Nanobody variants against a Streptomycetaceae DUF541 protein

The site on this DUF541 domain-containing protein from Streptomycetaceae posed a problem of mixed chemistry. Its strands carried aliphatic side chains among threonines and asparagines, with acidic loops alongside, so a binder had to cover nonpolar surface while accommodating polar and charged neighbours.

Target sequence: MTTYVITVPGTFTGGIEADTRARLGRALRPADPHETDLGSAEDLDTVNVNEDGTFTLHLTVEADNNKHAEQEARRLADEALRTVGLDENTAPLGPAVITGIDSQVH

Starting nanobody: EVQLVESGGGLVQPGGSLTLSCAASGSVSGIVLMAWYRQAPGKKRELVAGIFSNGQIFIADSVKGRFTISRDNAKNSVYLQMNSLRAEDTAVYYCAVHNELNIINPHWGQGTLVTVSS

Predicted structure:
Amino acid sequence: MTTYVITVPGTFTGGIEADTRARLGRALRPADPHETDLGSAEDLDTVNVNEDGTFTLHLTVEADNNKHAEQEARRLADEALRTVGLDENTAPLGPAVITGIDSQVH
Amino acid sequence: EVQLVESGGGLVQPGGSLTLSCAASGSVSGIVLMAWYRQAPGKKRELVAGIFSNGQIFIADSVKGRFTISRDNAKNSVYLQMNSLRAEDTAVYYCAVHNELNIINPHWGQGTLVTVSS
């Protein structure tokens, strides 16, 4: 198993309320965000929002290869958006990009 | 295919500023993200800032308010302005280009060292 960090860009077409943003961040975090290998609380932010309504999601997934990591990240992102009442019309996502890989140390 | 040239690193005192630049040349079509990563000794490489092809920006929370990123599309260049530098910003900074055919395996620059020390 390898830990991946996946960055998924998107746009909140109608903007986003702080409560909805907070709920989205919670839905994307691992069950214990302080236990991720890639992040202490200071190192990762699951939802990063710009003033123009664009955003990035930063997901940590465990997978056995890059393709499964991308698929799982997309699935988790779509599920989290749906959970907080957003969908492809209100928060369309761009292509997922692998921005971190945590593999065995030599 | 794609070639990346990084510059701007060096030694700076805490509170100082540096501008890193990265110019992409060669086969630059299909770029999805141009980004800066950094790797401090004993730590994993982490994403610091990036610009997506649509102009959308990402800045990591640890440097938000201190670092800004910009792009010159005509030159396929990206710039990282680093202000209010701290010792924890000391790292090798890498430019990376993610394109639609190689989203998983970006093209990496050779890295430029930034040292923040009194």

Every structure and every effect on binding came from a predictive model, and none was measured. Numbering ran sequentially along each chain, without an antibody scheme. Each trial was built on and compared with the parent, the best design up to that point.

Trial 1 flagged F58H+I103S for a possible loss of predicted affinity. In the parent, binder F58 in CDR2 lay against target N48, T56 and H58, and binder I103 in CDR3 against target V97. Both replacements made these contacts more polar, but the variant could not be placed reliably and their effects were not separable.

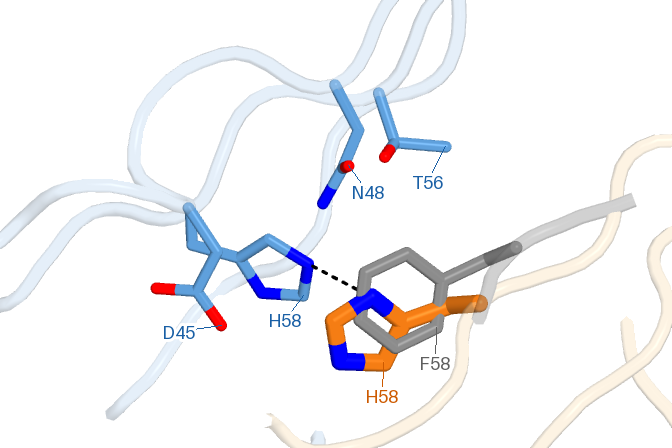
F58H beside target D45, N48, T56 and H58, with the old side chain gray, the new one orange and target residues blue. These views use one predicted model apiece and draw its polar contacts as dashes; a bond that most other predictions lack is treated as absent in the text.

In trial 2, V32N+F58M probably impaired modelled binding severely. Binder V32 in CDR1 had only grazed target P95 and V97. The pair put an amide there and exchanged the ring at binder position 58 for a flexible chain. No dependable pose emerged to show which mattered more.

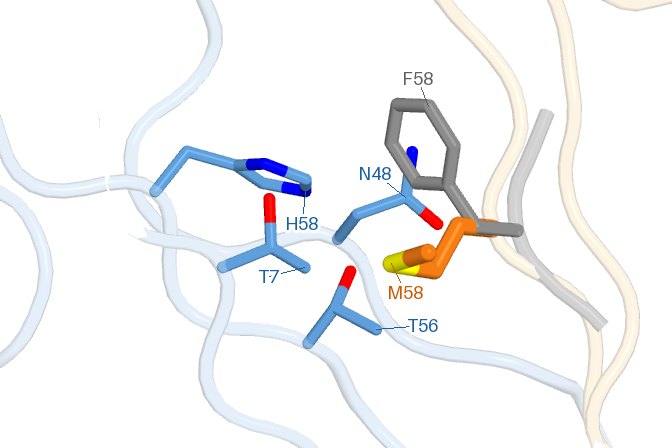
F58M overlaid on the parent's pose, near target T7, N48, T56 and H58.

Model output for L33T, trial 3, was greatly impaired binding. Binder L33 in CDR1 had made only light contact with target V97 and T99, and the shorter, more polar threonine gave no credible complex. Such marginal contacts did not explain so large a loss.

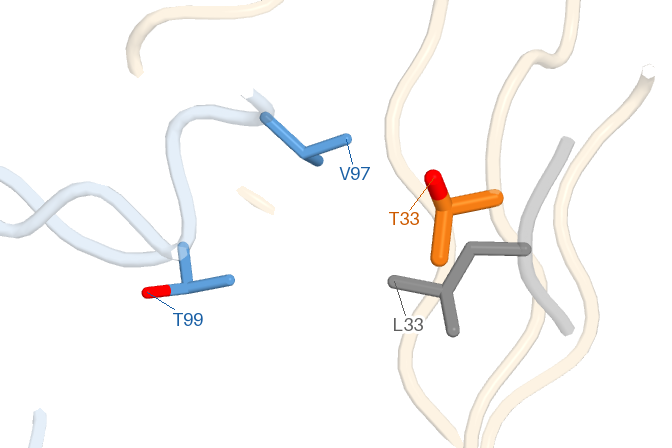
L33T with target V97 and T99.

The flag on Q56T+H98I, trial 4, was a possible drop in computed affinity. Binder Q56 in CDR2 had rested on target P9 and T54 and hydrogen-bonded to the backbone of target F55, while binder H98 in CDR3 met target V97. With beta-branched residues at both positions the pose was uncertain, and neither could be blamed alone.

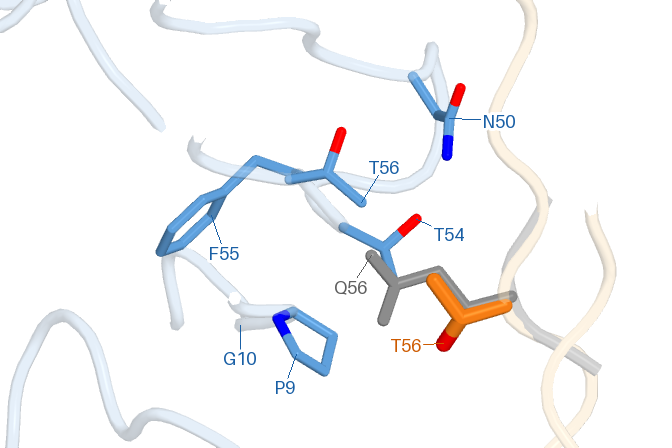
Q56T overlaid on the parent's pose, near target P9, T54 and F55.

In trial 5, I57S+H98W probably weakened predicted binding by a wide margin. Binder I57 in CDR2 had formed a backbone hydrogen bond with target N50, which serine could in principle keep, while tryptophan put a larger ring beside target V97. The model settled on no trustworthy arrangement, leaving the cause open.

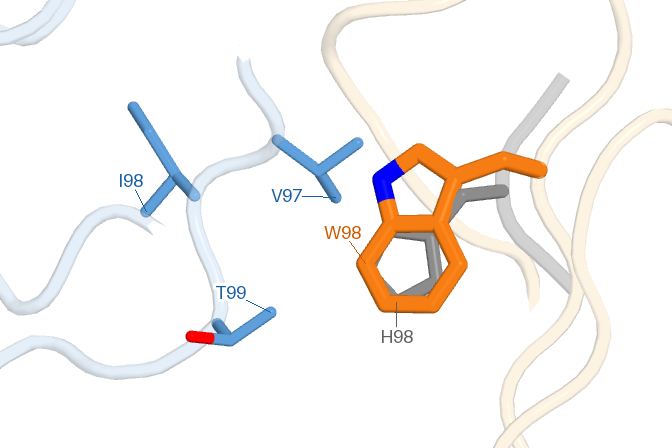
H98W overlaid on the parent's pose, near target V97, I98 and T99.

For Q56V, trial 6, the model returned improved binding. Valine kept the packing on target P9 and T54 but gave up the hydrogen bond to target F55, and binder F52 lost contact with target T56. A compact side chain may have covered this patch at less cost than a long, flexible amide. Q56V was carried forward.

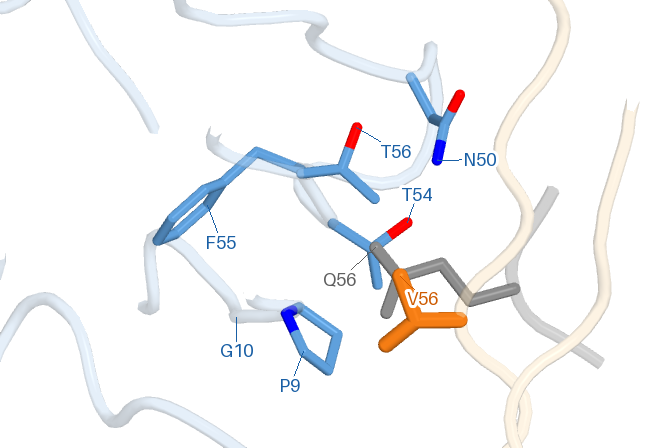
Q56V with target P9, T54 and F55.

Trial 7 flagged F52T+I104K for a possible large loss of predicted affinity. In the new parent, binder F52 in CDR2 spanned target T7, P9 and V97, and binder I104 in CDR3 touched target I98. Removing the ring or bringing a charge to a nonpolar contact could each have hurt, but no reliable pose was available to check.

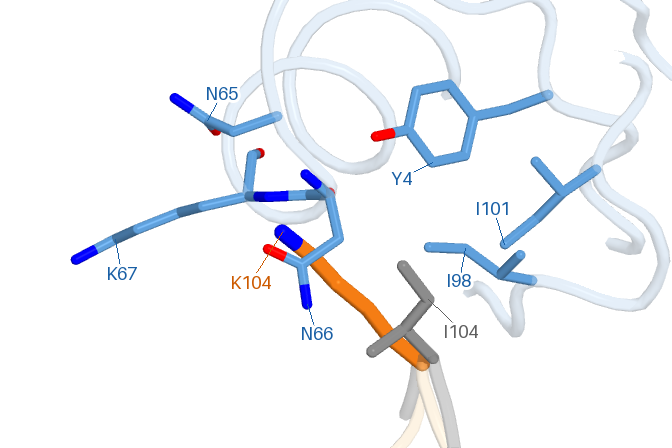
I104K overlaid on the parent's pose, near target N66, K67 and I98.

N54D, trial 8, probably impaired modelled binding heavily. Binder N54 in CDR2 had no persistent target contact, and the variant's placement was unresolved. The replacement added negative charge with little change of shape, but the contacts offered no explanation.

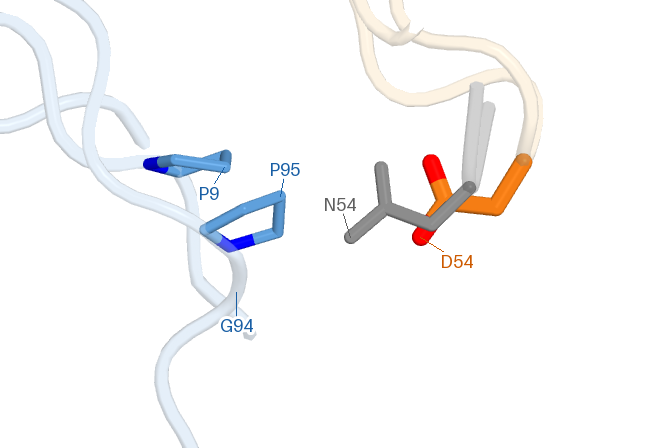
N54D overlaid on the parent's pose, near target P9, G94 and P95.

Model output for V56T, trial 9, was essentially unaltered binding. Threonine held target T54 but not P9, and binder I57 gained a backbone hydrogen bond to target N48. Its valine-like shape apparently sufficed, which cast suspicion on H98I in trial 4. The parent kept valine.

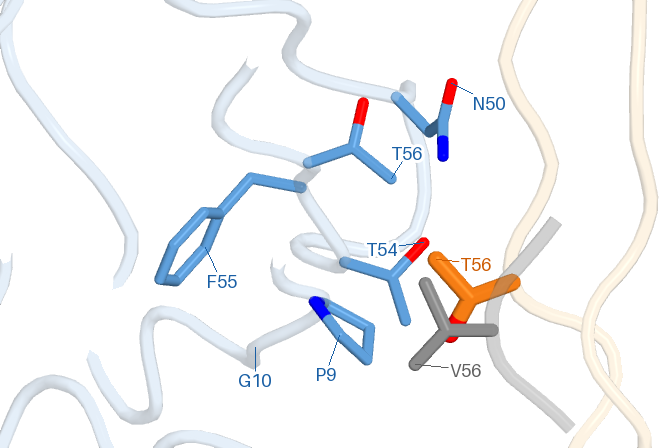
V56T with target P9, N50 and T54.

The flag on F58Q+I103W, trial 10, was a possible steep fall in computed affinity. Glutamine removed the ring lying on target N48, T56 and H58, while tryptophan added bulk at binder position 103, which had no stable contact in this parent. The variant found no convincing pose, and either replacement could have been responsible.

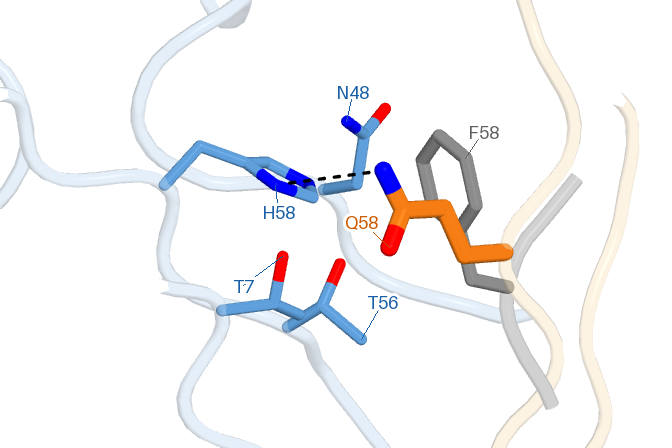
F58Q with target T7, N48, T56 and H58.

In trial 11, F58N probably impaired predicted binding. Asparagine hydrogen-bonded to target T56 and H58 and still lay against T56, but the packing on target N48 and H58 was gone. The new bonds seemed a poor trade for a broad aromatic face, perhaps because water could already satisfy those polar groups.

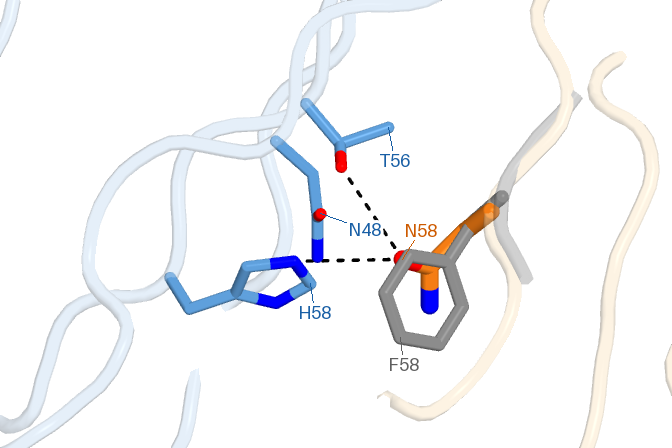
F58N with target N48, T56 and H58.

For I57T, trial 12, the model returned about the same binding. The backbone hydrogen bond to target N50 survived, as expected of a contact that did not use the binder's side chain. The replacement was not kept.

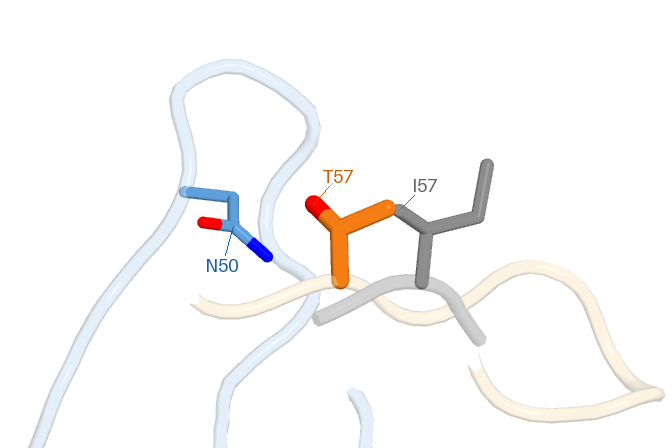
I57T with target N50.

Trial 13 flagged I103L as possibly neutral for predicted affinity. Leucine brushed target A96, V97 and I98, where isoleucine had held no lasting contact. These touches were apparently too light to matter, and the parent stood.

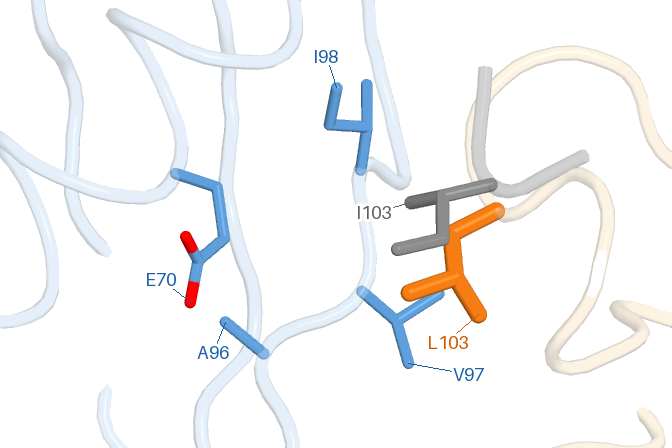
I103L with target E70, A96, V97 and I98.

F52L+I103L, trial 14, probably reduced modelled binding sharply. Binder L52 reached target P9 but no longer T7 or V97, and binder L103 only skimmed target N66 and I98. The nanobody shifted, and its V32 came off target P95. Since I103L alone had been neutral, the missing ring at position 52 was the likelier cause.

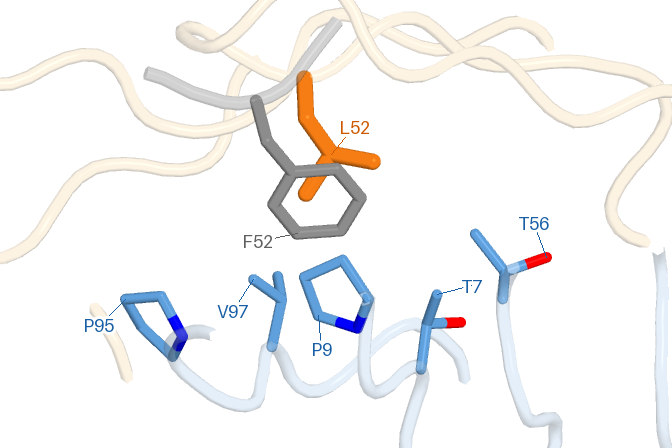
F52L with target T7, P9, P95 and V97.

Model output for F52H, trial 15, was much weaker binding, with no well-defined complex. Histidine kept a flat ring, but a smaller and more polar one, which presumably suited the largely nonpolar surface of target T7, P9 and V97 poorly.

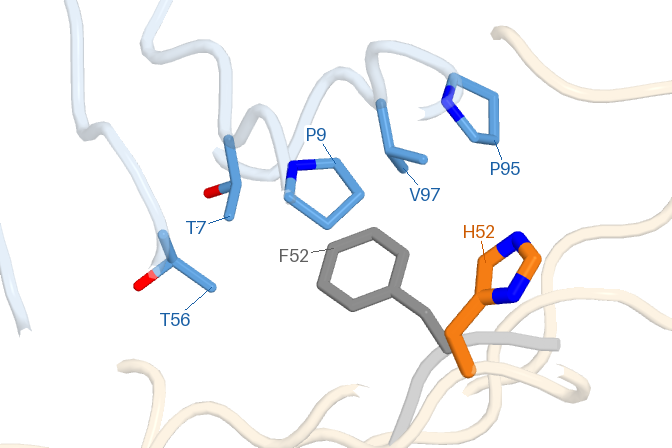
F52H overlaid on the parent's pose, near target T7, P9 and V97.

The flag on V56W, trial 16, was a possible large loss of computed affinity. Tryptophan retained target P9 and T54 and extended to G10 and T11. Binder F52 regained target T56, and binder D61 gained a backbone hydrogen bond to target D45. However, binder V32 left target P95 and V97, and binder F52 left target T7. The bulky ring may have levered these residues away from more useful packing.

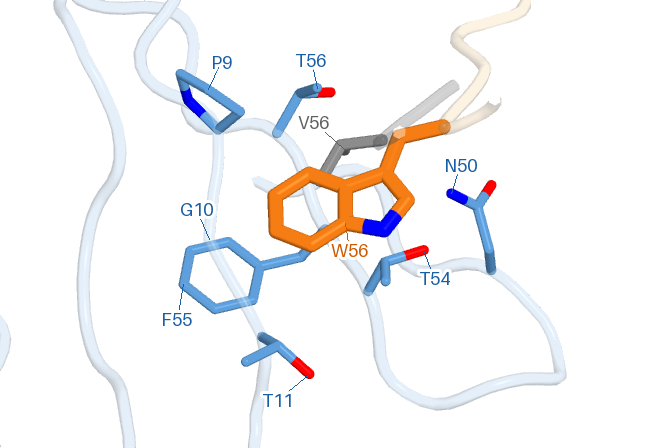
V56W with target P9, G10, T11 and T54.

In trial 17, F52Y probably impaired predicted binding severely. Tyrosine added only a hydroxyl to the ring that had covered target T7, P9 and V97, yet the model could not place the variant with confidence. Together with leucine and histidine, this suggested a snug site requiring both the shape and the nonpolar character of phenylalanine.

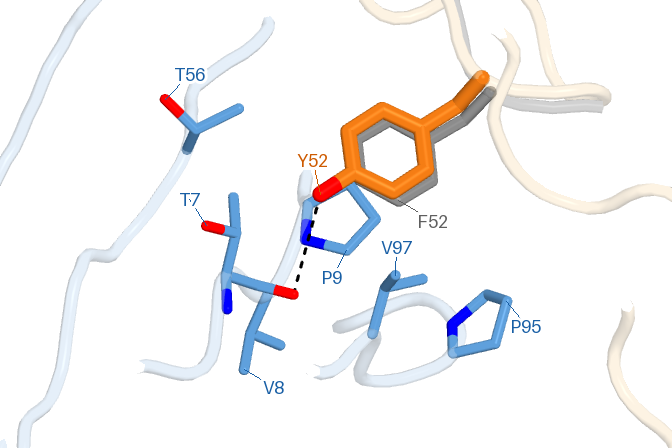
F52Y with target T7, V8, P9 and V97.

For V32Y, trial 18, the model returned improved binding. Tyrosine preserved valine's contacts with target P95 and V97 and added a hydrogen bond to the P95 backbone, while binder framework residue Y37 came against target T99. Here a hydroxyl had a partner, and pairing it with ring packing plausibly explained the gain. V32Y joined Q56V in the parent.

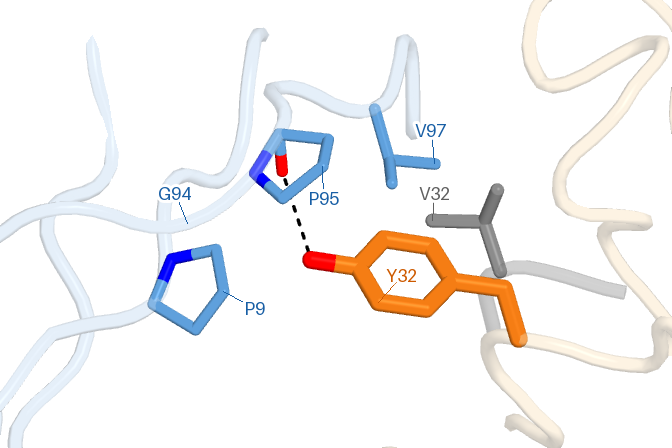
V32Y with target G94, P95 and V97.

Trial 19 flagged H98W+I104G for a possible gain in predicted affinity. Where histidine had met only target V97, binder W98 covered target V97 and T99 and hydrogen-bonded to the backbone of target I98. Glycine at binder position 104 gave up most of isoleucine's contact with target N66 and I98. Main-chain hydrogen bonds formed between binder I103 and target I98 and between binder D61 and target D43. The backbone bond to target N48 passed from binder I59 to I57, and binder Y37 lost its packing on target T99.

Glycine may have let CDR3 settle around the larger ring, although neither replacement was tested alone. H98W had fared very poorly alongside I57S in an earlier parent, so its surroundings seemed to matter. Both H98W and I104G were kept.

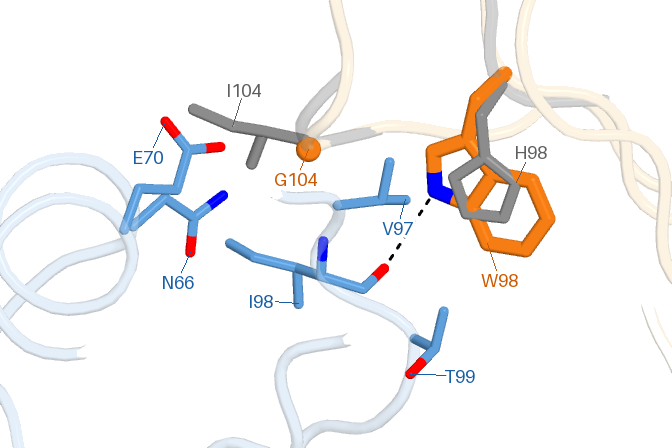
H98W+I104G with target N66, E70, V97, I98 and T99.

The best design of the series was V32Y+Q56V+H98W+I104G. It ranked far above the start in predicted binding, and its interface was modelled with confidence.

Final sequence: EVQLVESGGGLVQPGGSLTLSCAASGSVSGIYLMAWYRQAPGKKRELVAGIFSNGVIFIADSVKGRFTISRDNAKNSVYLQMNSLRAEDTAVYYCAVWNELNIGNPHWGQGTLVTVSS

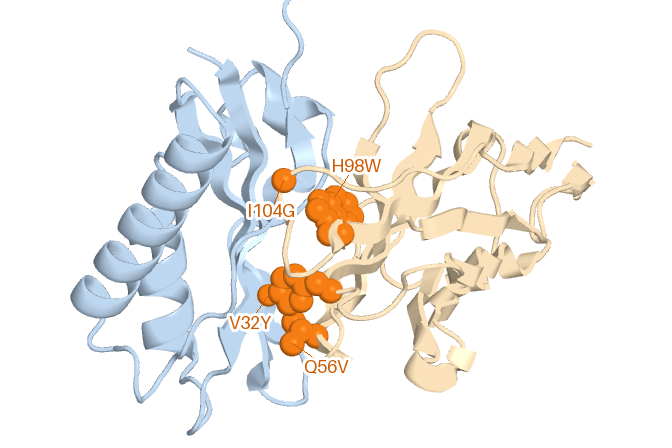
The whole final complex, with the target pale blue, the binder pale orange and side chains that differ from the start as orange spheres.

For this target, the predictions favored aromatic side chains spread across the strands and the adjoining loop. Binder position 52 needed phenylalanine over target T7, P9 and V97, and position 58 did best with phenylalanine over target T7, T56 and H58. Tyrosine at binder position 32 combined packing with a bond to the backbone of target P95. Tryptophan at binder position 98, accompanied by glycine at 104, did likewise along target V97 to T99. Binder position 56 suited a small branched residue, valine or threonine, against target T54.

Around this core, the modelled interface included backbone hydrogen bonds from binder I57, D61, S62 and I103, and a salt bridge from binder K44 to target D102. Threonine at binder position 57 and leucine at 103 were tolerated. The predictions argued against leucine or polar rings at binder position 52, trading the ring at 58 for hydrogen bonds, bulk at 56, threonine at 33 and aspartate at 54, even though the last two positions had shown little or no contact when tested.